Antibody substitutions against a grass NB-ARC domain-containing protein

How does an antibody hold a surface where acidic, basic and neutral polar groups lie side by side, with only a little hydrocarbon between them? Any polar group it covers loses contact with water and generally needs a partner in return. That is the problem posed by this site of helices and loops on an NB-ARC domain-containing protein from the grass family, Poaceae. All structures here are predicted, and each effect on binding is judged by computation on those structures, not by measurement.

The target sequence: MERFTKEQEYALHFLVSLQQILFLNLSKLQSLPEGLQKHTNLKQLVVVSCPVVRSLPEDGLPKSLQELNVCHCGNAELKQQCEGLVGTIPKIILEL

The starting antibody Fv: VH: QVQLVQSGGGVVQPGRSLKLSCLASGYTFTYYIMNWVKQRPGRGLEWIGRIRISNGRTHYNQDFKDRFTISRDKSKNTLYLQMNSLRPEDTAVYYCARQLNADLKDWGQGTLVTVSS VL: DIQMTQSPSTLSASVGDRVTITCKASENIGENLSWYQQKPGKAPKLLIYGADNLQTGVPSRFSGSGSGTDFTLTISSLQPDDFATYYCGQFYDRPFTFGQGTKVEVK

Co-folded model of the target and the binder:
């Protein structure tokens, strides 16, 4: 799967009780879904071994987020964006 | 250090056009979304729109969409605001701002546009 | 569009005072509320994001609270550097909108 459709983003939005979302080993995923800022219960976002994810969602991440883990992705754009969030999300893991 | 240096303002007559510039430095320009914000004298802030620098995708406040166009030149690290058919109510300070996680973290110094007869 | 209403529009205060500014959103925005400070002739400066998180370099006398529709910015002990205009803003849903501002001025 390379991208989320608007229907898939809408369906994810209905899962309002999610506390954790993991994107693991998705070699073809180019973008994270939009609308994540509306998941007010989300505590953890993990994006590991997703080498072609280029950026964070345009409308941002939810304030409730306690951990952002972005490891083994390799994309310099995503890394720089996440480095800008150090000190704003309690726990950020940026491992190459 | 992130710097956004603005230029291109001035005094123009109603009905004329003006193009504002915002020169970015201290970060990788193509990695971010940039925004334009309007502030009329003695008034609050009004969002005009934004552009993803990498691919040029824009979103506009509908109040500005017909007359204002956001663009960029990636090779010059420069963001633009094209303002057409200017009206007296467009008299304002215009700010460019860098978006980080949906917040406007870094701001230019502002450019005054005065539209008067 | 989400309307943001600040209160009060103007506030007179002295150094050392506790200052409270409120912001009300016309619909539930969760915690997606930011506060900006603007001094005369200068650009706005981000103070607080996500309702209650201090931006790096912002003094600890500033604090934010609230969720949903009702939000508060508090300055626990006003300093001379804090006389400014404060704006709340939401970047939850487009078009992004700001409150009309609260001017904190010398009593």
């Amino acid at each position: 799967m390379e991208r989320f459709t608007k229907e898939q983003e809408y369906a994810l939005h209905f899962l309002v009780s999610l506390q954790q979302i993991l994107f693991l080993n998705l070699s073809k995923l180019q973008s994270l879904p939009e609308g994540l800022q509306k998941h007010t219960n989300l505590k953890q976002l993990v994006v590991v071994s997703c080498p072609v994810v280029r950026s964070l969602p345009e409308d941002g991440l939810p304030k409730s987020l306690q951990e952002l883990n972005v490891c083994h992705c390799g994309n310099a754009e995503l890394k720089q964006q996440c480095e800008g969030l150090v000190g704003t999300i309690p726990k950020i893991i940026l491992e190459l | 250090q992130v710097q956004l240096v603005q230029s291109g303002g001035g005094v123009v007559q109603p009905g004329r056009s003006l193009k504002l510039s915002c020169l970015a430095s201290g970060y990788t320009f193509t990695y971010y979304i940039m925004n334009w914000v309007k502030q009329r004298p003695g008034r609050g802030l009004e969002w005009i729109g934004r552009i993803r620098i990498s691919n040029g995708r824009t979103h506009y406040n509908q109040d500005f969409k017909d007359r204002f166009t956001i663009s960029r030149d990636k090779s010059k690290n420069t963001l633009y605001l094209q303002m057409n058919s200017l009206r007296p109510e467009d008299t304002a300070v215009y700010y460019c701002a860098r978006q980080l996680n949906a917040d406007l973290k870094d701001w230019g110094q502002g450019t005054l546009v005065t539209v008067s007869s | 569009d989400i309307q943001m209403t600040q209160s009060p529009s103007t506030l007179s205060a002295s150094v050392g005072d506790r200052v409270t500014i409120t912001c009300k959103a016309s619909e539930n925005i969760g915690e997606n509320l930011s506060w900006y400070q603007q001094k005369p002739g200068k650009a706005p400066k981000l103070l607080i994001y996500g309702a209650d998180n201090l931006q790096t370099g912002v003094p600890s006398r500033f604090s934010g609270s609230g969720s949903g529709t009702d939000f508060t910015l508090t300055i626990s002990s006003l300093q001379p550097d804090d006389f400014a205009t404060y704006y709340c803003g939401q970047f939850y849903d487009r078009p992004f909108t700001f409150g009309q501002g609260t001017k904190v001025e010398v009593k």

Numbering runs sequentially along each chain and follows no antibody scheme. Binder residues are marked VH or VL, and unmarked residues belong to the target. Each trial is made on, and compared with, the best design so far, called the incumbent.

1. VH Tyr27 has no steady target contact, VH Tyr31 rests against Ala76, Glu77 and Gln80 with a backbone hydrogen bond to Gln81, and VH Leu100 lies against Gly84 and Leu85. Is substituting VH Tyr27 to Met, VH Tyr31 to Leu and VH Leu100 to Ile together predicted to help or harm binding? It is predicted to harm it. The variant cannot be placed reliably on the target, and no single substitution can be blamed. The starting design remains the incumbent.

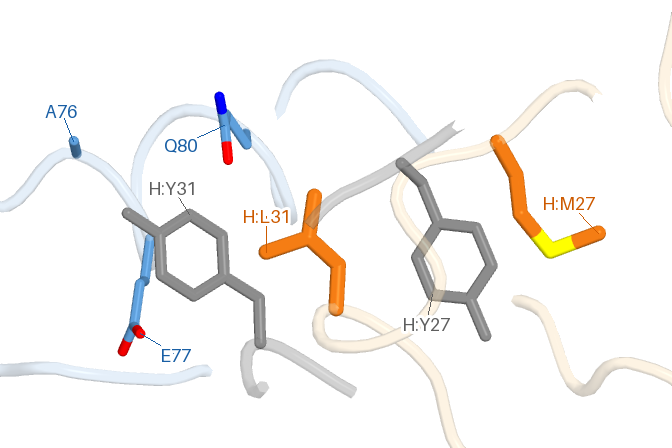
VH Tyr31 to Leu and VH Tyr27 to Met near Ala76, Glu77 and Gln80, with old side chains gray, new ones orange and target residues blue. Here and below, any dashes link polar atoms that lie close in one sampled model; the discussion ignores those that don't recur across predictions.

2. VH Asn101, in CDR-H3, hydrogen-bonds to the backbone of Leu61 and touches Leu85. What is the expected affinity change for VH Asn101 to Ala? A decrease, with no dependable pose. A methyl side chain cannot hydrogen-bond, so the target's backbone probably loses a partner. Asparagine stays.

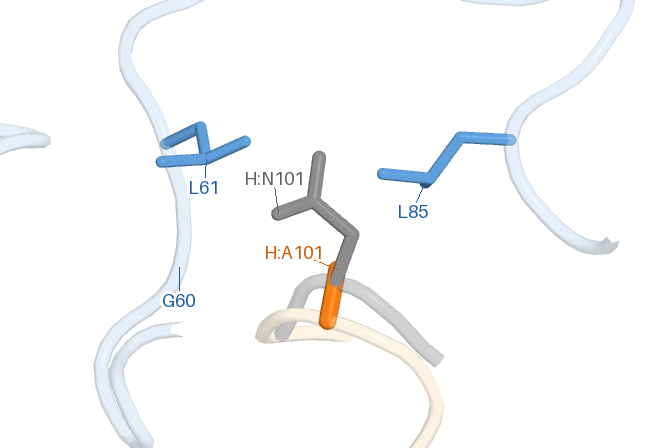
VH Asn101 to Ala, with Gly60, Leu61 and Leu85.

3. The same asparagine again starts out against Leu61 and Leu85. After VH Asn101 to Met, is the binder predicted to attach better than before? No, less well, and the pose is again uncertain. Since a small and a large nonpolar side chain both lose, this position seems to need the compact, polar amide. The incumbent stands.

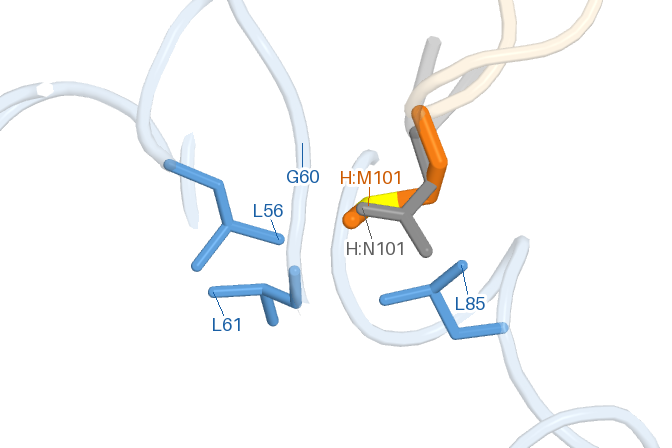
VH Asn101 to Met, with Leu56, Gly60, Leu61 and Leu85.

4. VH Tyr31, in CDR-H1, covers Ala76, Glu77 and Gln80 and bonds to Gln81 through its backbone. What is the predicted binding consequence of VH Tyr31 to Ser? Decline. No trustworthy pose emerges. Serine retains a hydroxyl but probably leaves bare the helix surface that the ring covers, and tyrosine is kept.

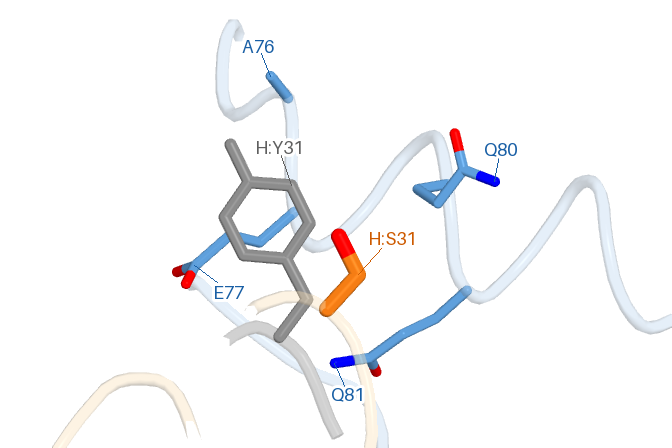
VH Tyr31 to Ser, with Ala76, Glu77, Gln80 and Gln81.

5. VH Tyr32 both touches Gln80 and hydrogen-bonds to it. How is VH Tyr32 to Phe predicted to change binding? It boosts it. The hydrogen bond goes, but the ring now lies against both Gln80 and Gln81. The hydroxyl may cost more to remove from water than its bond repays. This variant becomes the incumbent.

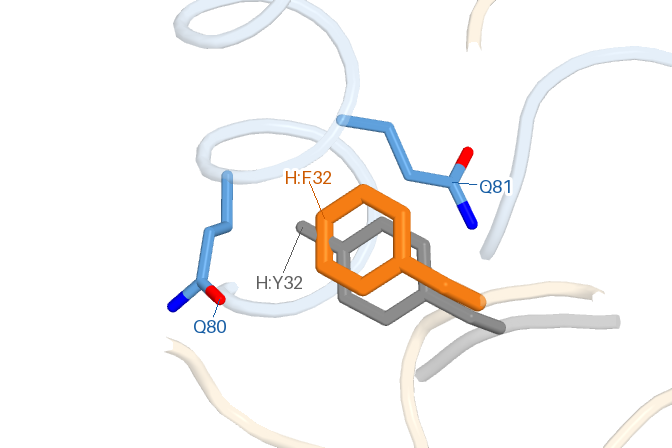
VH Tyr32 to Phe, with Gln80 and Gln81.

6. VL Tyr49, a framework residue, leans on Thr88 and hydrogen-bonds to its backbone. Does VL Tyr49 to Gln help or harm predicted binding? It helps. The glutamine lacks that bond in this model, but touches Lys63 as well as Thr88. A slimmer, flexible polar side chain may fit better beside the lysine. The substitution is carried forward.

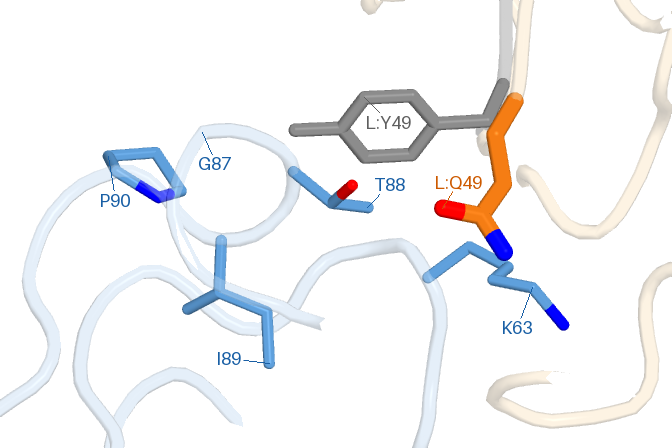
VL Tyr49 to Gln, with Lys63, Thr88 and Pro90.

7. VH Thr28 hydrogen-bonds to Gln80 through both its backbone and its side chain. What affinity change is expected for VH Thr28 to Tyr? A decrease. The tyrosine touches Gln80 but makes neither bond, which suggests that a short side chain with a well-placed hydroxyl serves better than bulk. Threonine stays.

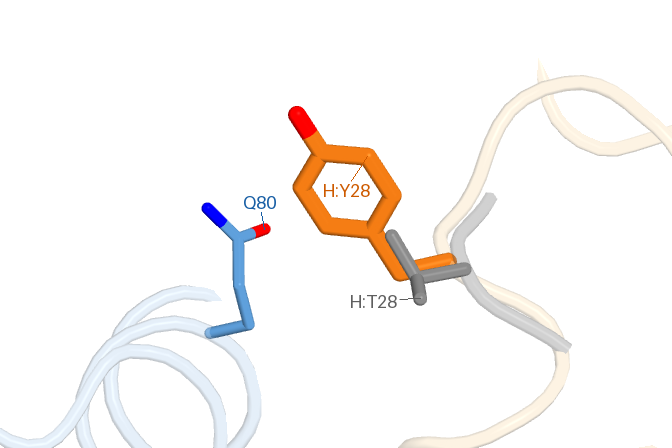
VH Thr28 to Tyr, with Gln80.

8. VH Tyr31 sits on Ala76, Glu77 and Gln80, VH Ser54 has no steady contact, and VH Arg57 forms a salt bridge with Glu58. After VH Tyr31 to Ala, VH Ser54 to Phe and VH Arg57 to Thr, does the binder attach better in the prediction? No, far less well. The alanine retains only Glu77 and the backbone bond to Gln81, and the threonine has no steady partner. The phenylalanine meets the target's Arg54 and VH Thr30 bonds to Glu77, but VH Arg52 loses its salt bridge to Glu77, and two contacts with Lys63 disappear. The lost ring and salt bridges are plausible causes, though their shares cannot be separated. All three substitutions are dropped.

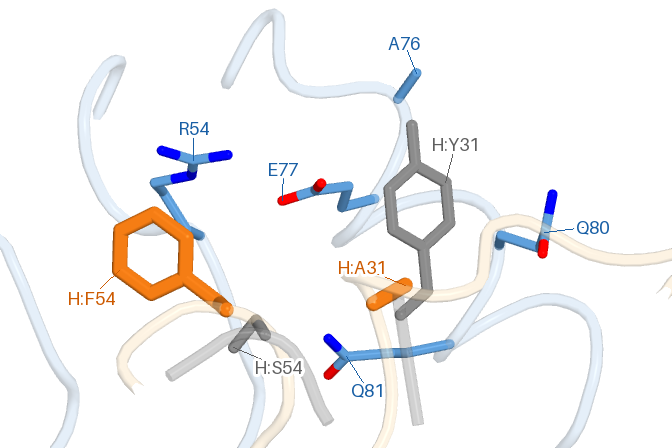
VH Tyr31 to Ala and VH Ser54 to Phe, with the target's Arg54, Ala76, Glu77, Gln80 and Gln81.

9. VH Ile53, in CDR-H2, makes no lasting contact with the target. What is the modelled binding consequence of VH Ile53 to Ala? None. The alanine makes no lasting contact either, so the interface probably depends little on this side chain. The incumbent is unchanged.

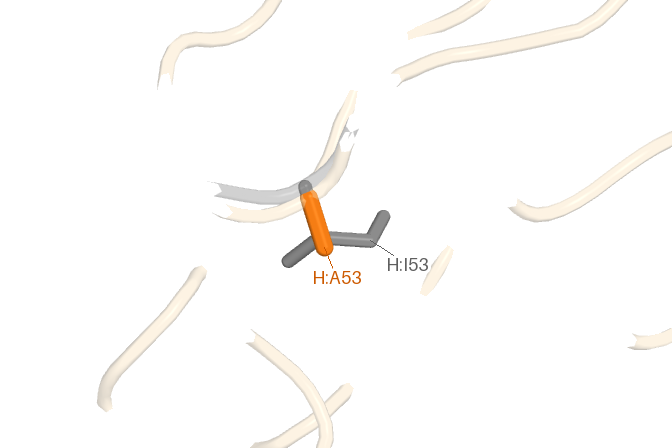
VH Ile53 to Ala, with no target residue close enough to be drawn.

10. VL Asp93, in CDR-L3, forms a salt bridge with Lys38. How is VL Asp93 to Glu expected to change binding? It leaves binding about as it is. Glutamate makes the same salt bridge, the flexible lysine presumably accommodating the extra methylene. Aspartate is retained.

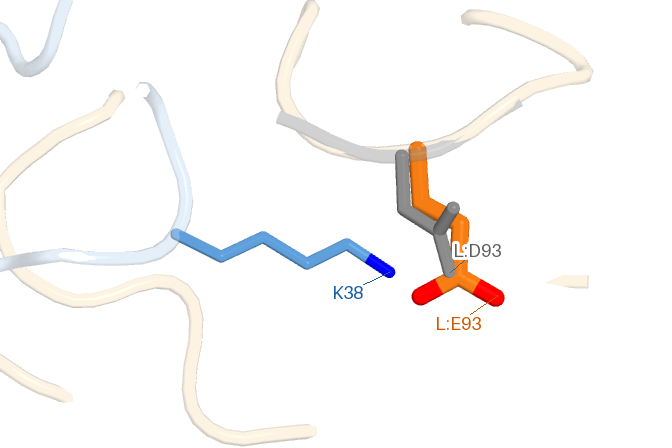
VL Asp93 to Glu, with Lys38.

11. VH Tyr27 only grazes Gln80 in the incumbent. Is VH Tyr27 to Ile predicted to help or harm binding? It harms it greatly. The isoleucine does settle against Gln80, and VL Glu31 gains contact with Lys63, but both bonds from VH Thr28 to Gln80 vanish, as does the backbone bond from VH Tyr31 to Gln81. The tyrosine may hold CDR-H1 in the shape its neighbors need, and it stays.

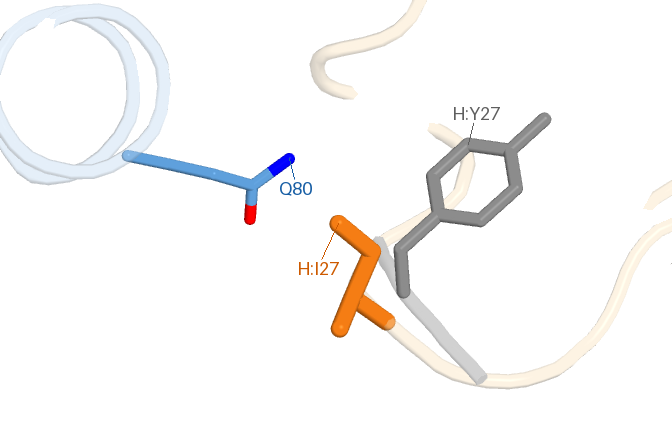
VH Tyr27 to Ile, with Gln80.

12. VH Ala102 touches Asp59, VL Leu33 has no steady contact, and VL Tyr92 lies against Gln37 and Lys38 with a backbone bond to Gln37. After VH Ala102 to Gln, VL Leu33 to Val and VL Tyr92 to Val, is the binder expected to attach better? Yes, it is. The glutamine reaches Gln37 and Lys63 and hydrogen-bonds to the backbone of Leu61. The backbone of VL Val33 bonds to Lys63, while VL Val92 keeps the Gln37 bond and the Lys38 contact. VL Ser34 also bonds to Lys63, and VL Gln49 to the Thr88 backbone. In exchange, VH Asn101 and VL Asn32 each give up a Lys63 contact, and VH Arg50 a bond to the Glu58 backbone. A richer polar network around Leu61 and Lys63 may explain the gain, but the credit belongs to the set, which joins the incumbent.

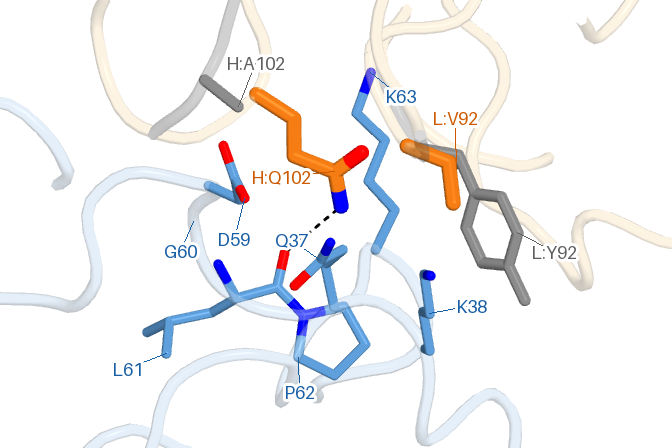
VH Ala102 to Gln and VL Tyr92 to Val, with Gln37, Lys38, Asp59, Leu61 and Lys63.

13. VL Gly50, in CDR-L2, just brushes Lys63. What is the expected affinity change for VL Gly50 to Met? A large decrease. The methionine presses on Lys63, which gains a salt bridge with VL Asp52 but loses one with VH Asp103, along with its contact with VH Gln102. The added bulk probably pushes the lysine out of a favorable position. Glycine stays.

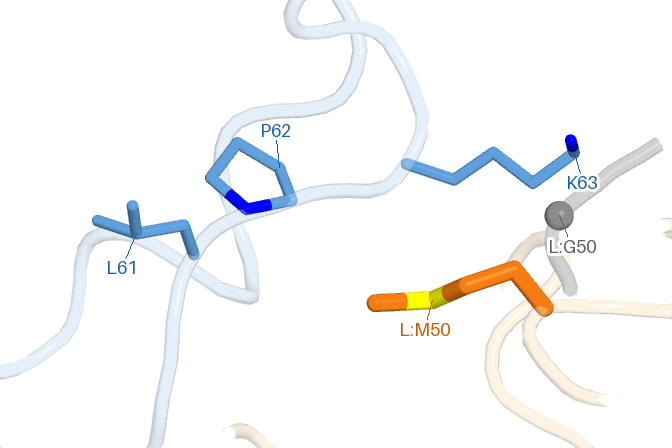
VL Gly50 to Met, with Leu61, Pro62 and Lys63.

14. VH Tyr31 still spans Ala76, Glu77 and Gln80, its backbone bonded to Gln81. What verdict describes the predicted binding consequence of VH Tyr31 to Trp? Decline. Tryptophan keeps all of these contacts, so they do not explain the result, but an aromatic ring alone is apparently not enough. The incumbent stands.

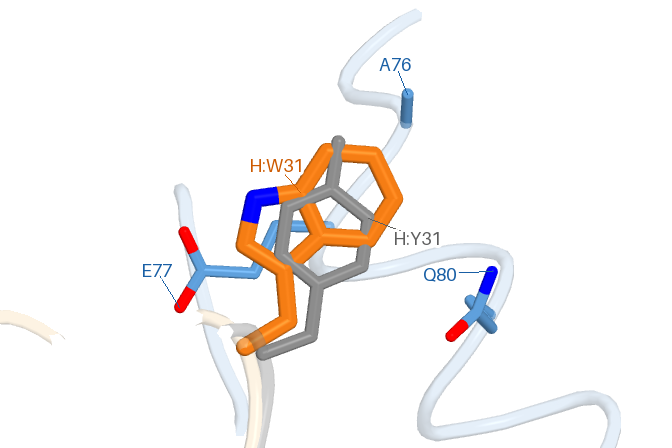
VH Tyr31 to Trp, with Ala76, Glu77 and Gln80.

15. VH Gln102 touches Gln37 and Lys63 and bonds to the Leu61 backbone. How does VH Gln102 to Pro change predicted binding? It erodes it severely. Proline touches only Asp59, as the earlier alanine did. VL Val33 and VL Ser34 lose their bonds to Lys63, which returns to VH Asn101 and VL Asn32. This suggests that glutamine organizes the network around the lysine, although proline may also distort the loop. Glutamine is kept.

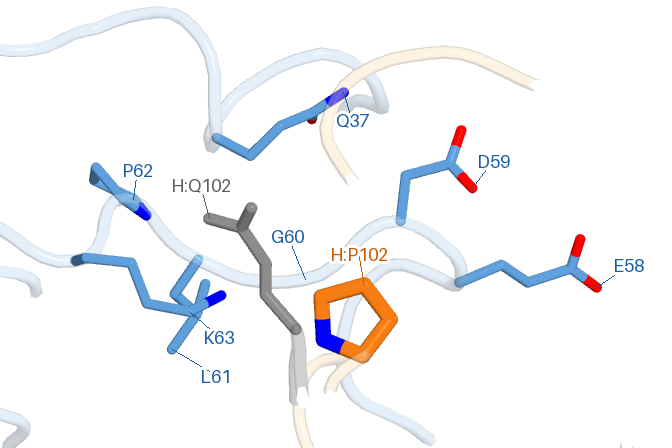
VH Gln102 to Pro, with Gln37, Asp59, Leu61 and Lys63.

16. VH Tyr31 places a neutral ring against Ala76, Gln80 and the acidic Glu77. Does VH Tyr31 to Asp help or harm binding in the model? It harms it greatly. Aspartate keeps the Gln81 bond and touches Glu77 and Gln80, but brings like charges together at Glu77. VH Thr28 loses its backbone bond to Gln80, and VL Val33 its bond to Lys63. Repulsion probably compounds the loss of the ring, and the variant is set aside.

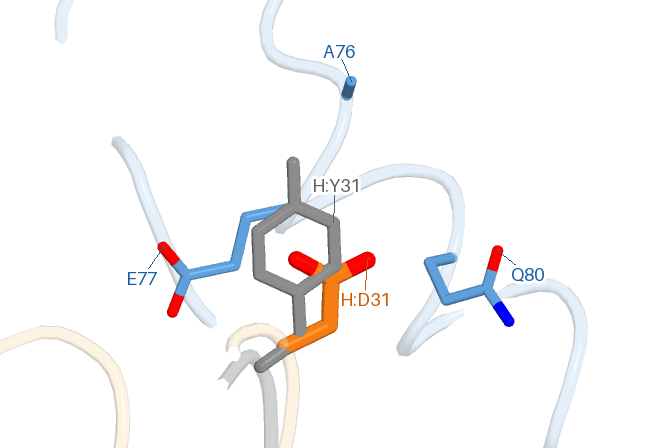
VH Tyr31 to Asp, with Ala76, Glu77 and Gln80.

17. VH Tyr31 once more begins against Ala76, Glu77 and Gln80, with its backbone bond to Gln81. What affinity change is expected for VH Tyr31 to Lys? A large decrease. Lysine touches Gln80 and forms a salt bridge with Glu83 rather than Glu77. The Gln81 bond is lost, as are the Gln80 contacts of VH Thr28 and VH Phe32. The loop appears to shift along the helix, and the new salt bridge does not compensate. Tyrosine stays.

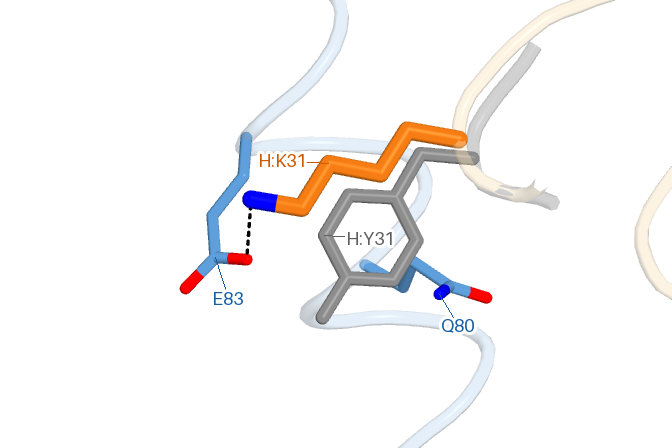
VH Tyr31 to Lys, with Gln80 and Glu83, the old binder laid onto the new pose.

The best design overall is the incumbent from trial 12, which carries VH Tyr32 to Phe, VH Ala102 to Gln, VL Leu33 to Val, VL Tyr49 to Gln and VL Tyr92 to Val. Its interface is modelled with confidence, and it is predicted to bind far better than the starting design.

Its sequences: VH: QVQLVQSGGGVVQPGRSLKLSCLASGYTFTYFIMNWVKQRPGRGLEWIGRIRISNGRTHYNQDFKDRFTISRDKSKNTLYLQMNSLRPEDTAVYYCARQLNQDLKDWGQGTLVTVSS VL: DIQMTQSPSTLSASVGDRVTITCKASENIGENVSWYQQKPGKAPKLLIQGADNLQTGVPSRFSGSGSGTDFTLTISSLQPDDFATYYCGQFVDRPFTFGQGTKVEVK

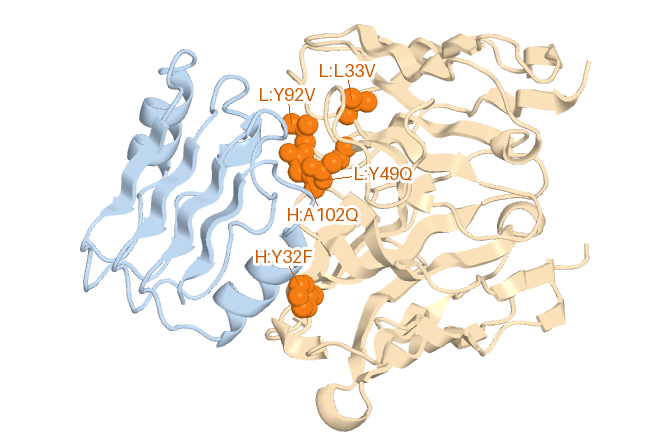
The whole final complex, with the target pale blue, the binder pale orange and the side chains that differ from the start as orange spheres.

What, then, does this target want from a binder? Along the helix from Ala76 to Gln81, the predictions favor VH Tyr31 over every replacement tried, with a plain aromatic ring at VH 32, a small hydrogen-bonding threonine at VH 28 and a supporting tyrosine at VH 27. At the Leu61 backbone they favor amides, VH Asn101 and VH Gln102. Around Lys63 they favor room at VL 50, glutamine at VL 49, and polar partners such as VH Asp103, VL Ser34 and the backbone of VL Val33.

The favored design also pairs opposite charges: VH Arg50, VH Arg52, VH Arg57 and VL Arg94 meet the acidic patch of Glu58 and Asp59, though none was tested alone, and either acid at VL 93 suits Lys38. The predictions disfavor a charge at VH 31, nonpolar replacements at VH 101, proline at VH 102, bulk at VH 28 or VL 50, and new contacts gained at the expense of the hydrogen bonds to Gln80 and Gln81 from VH Thr28 and VH Tyr31.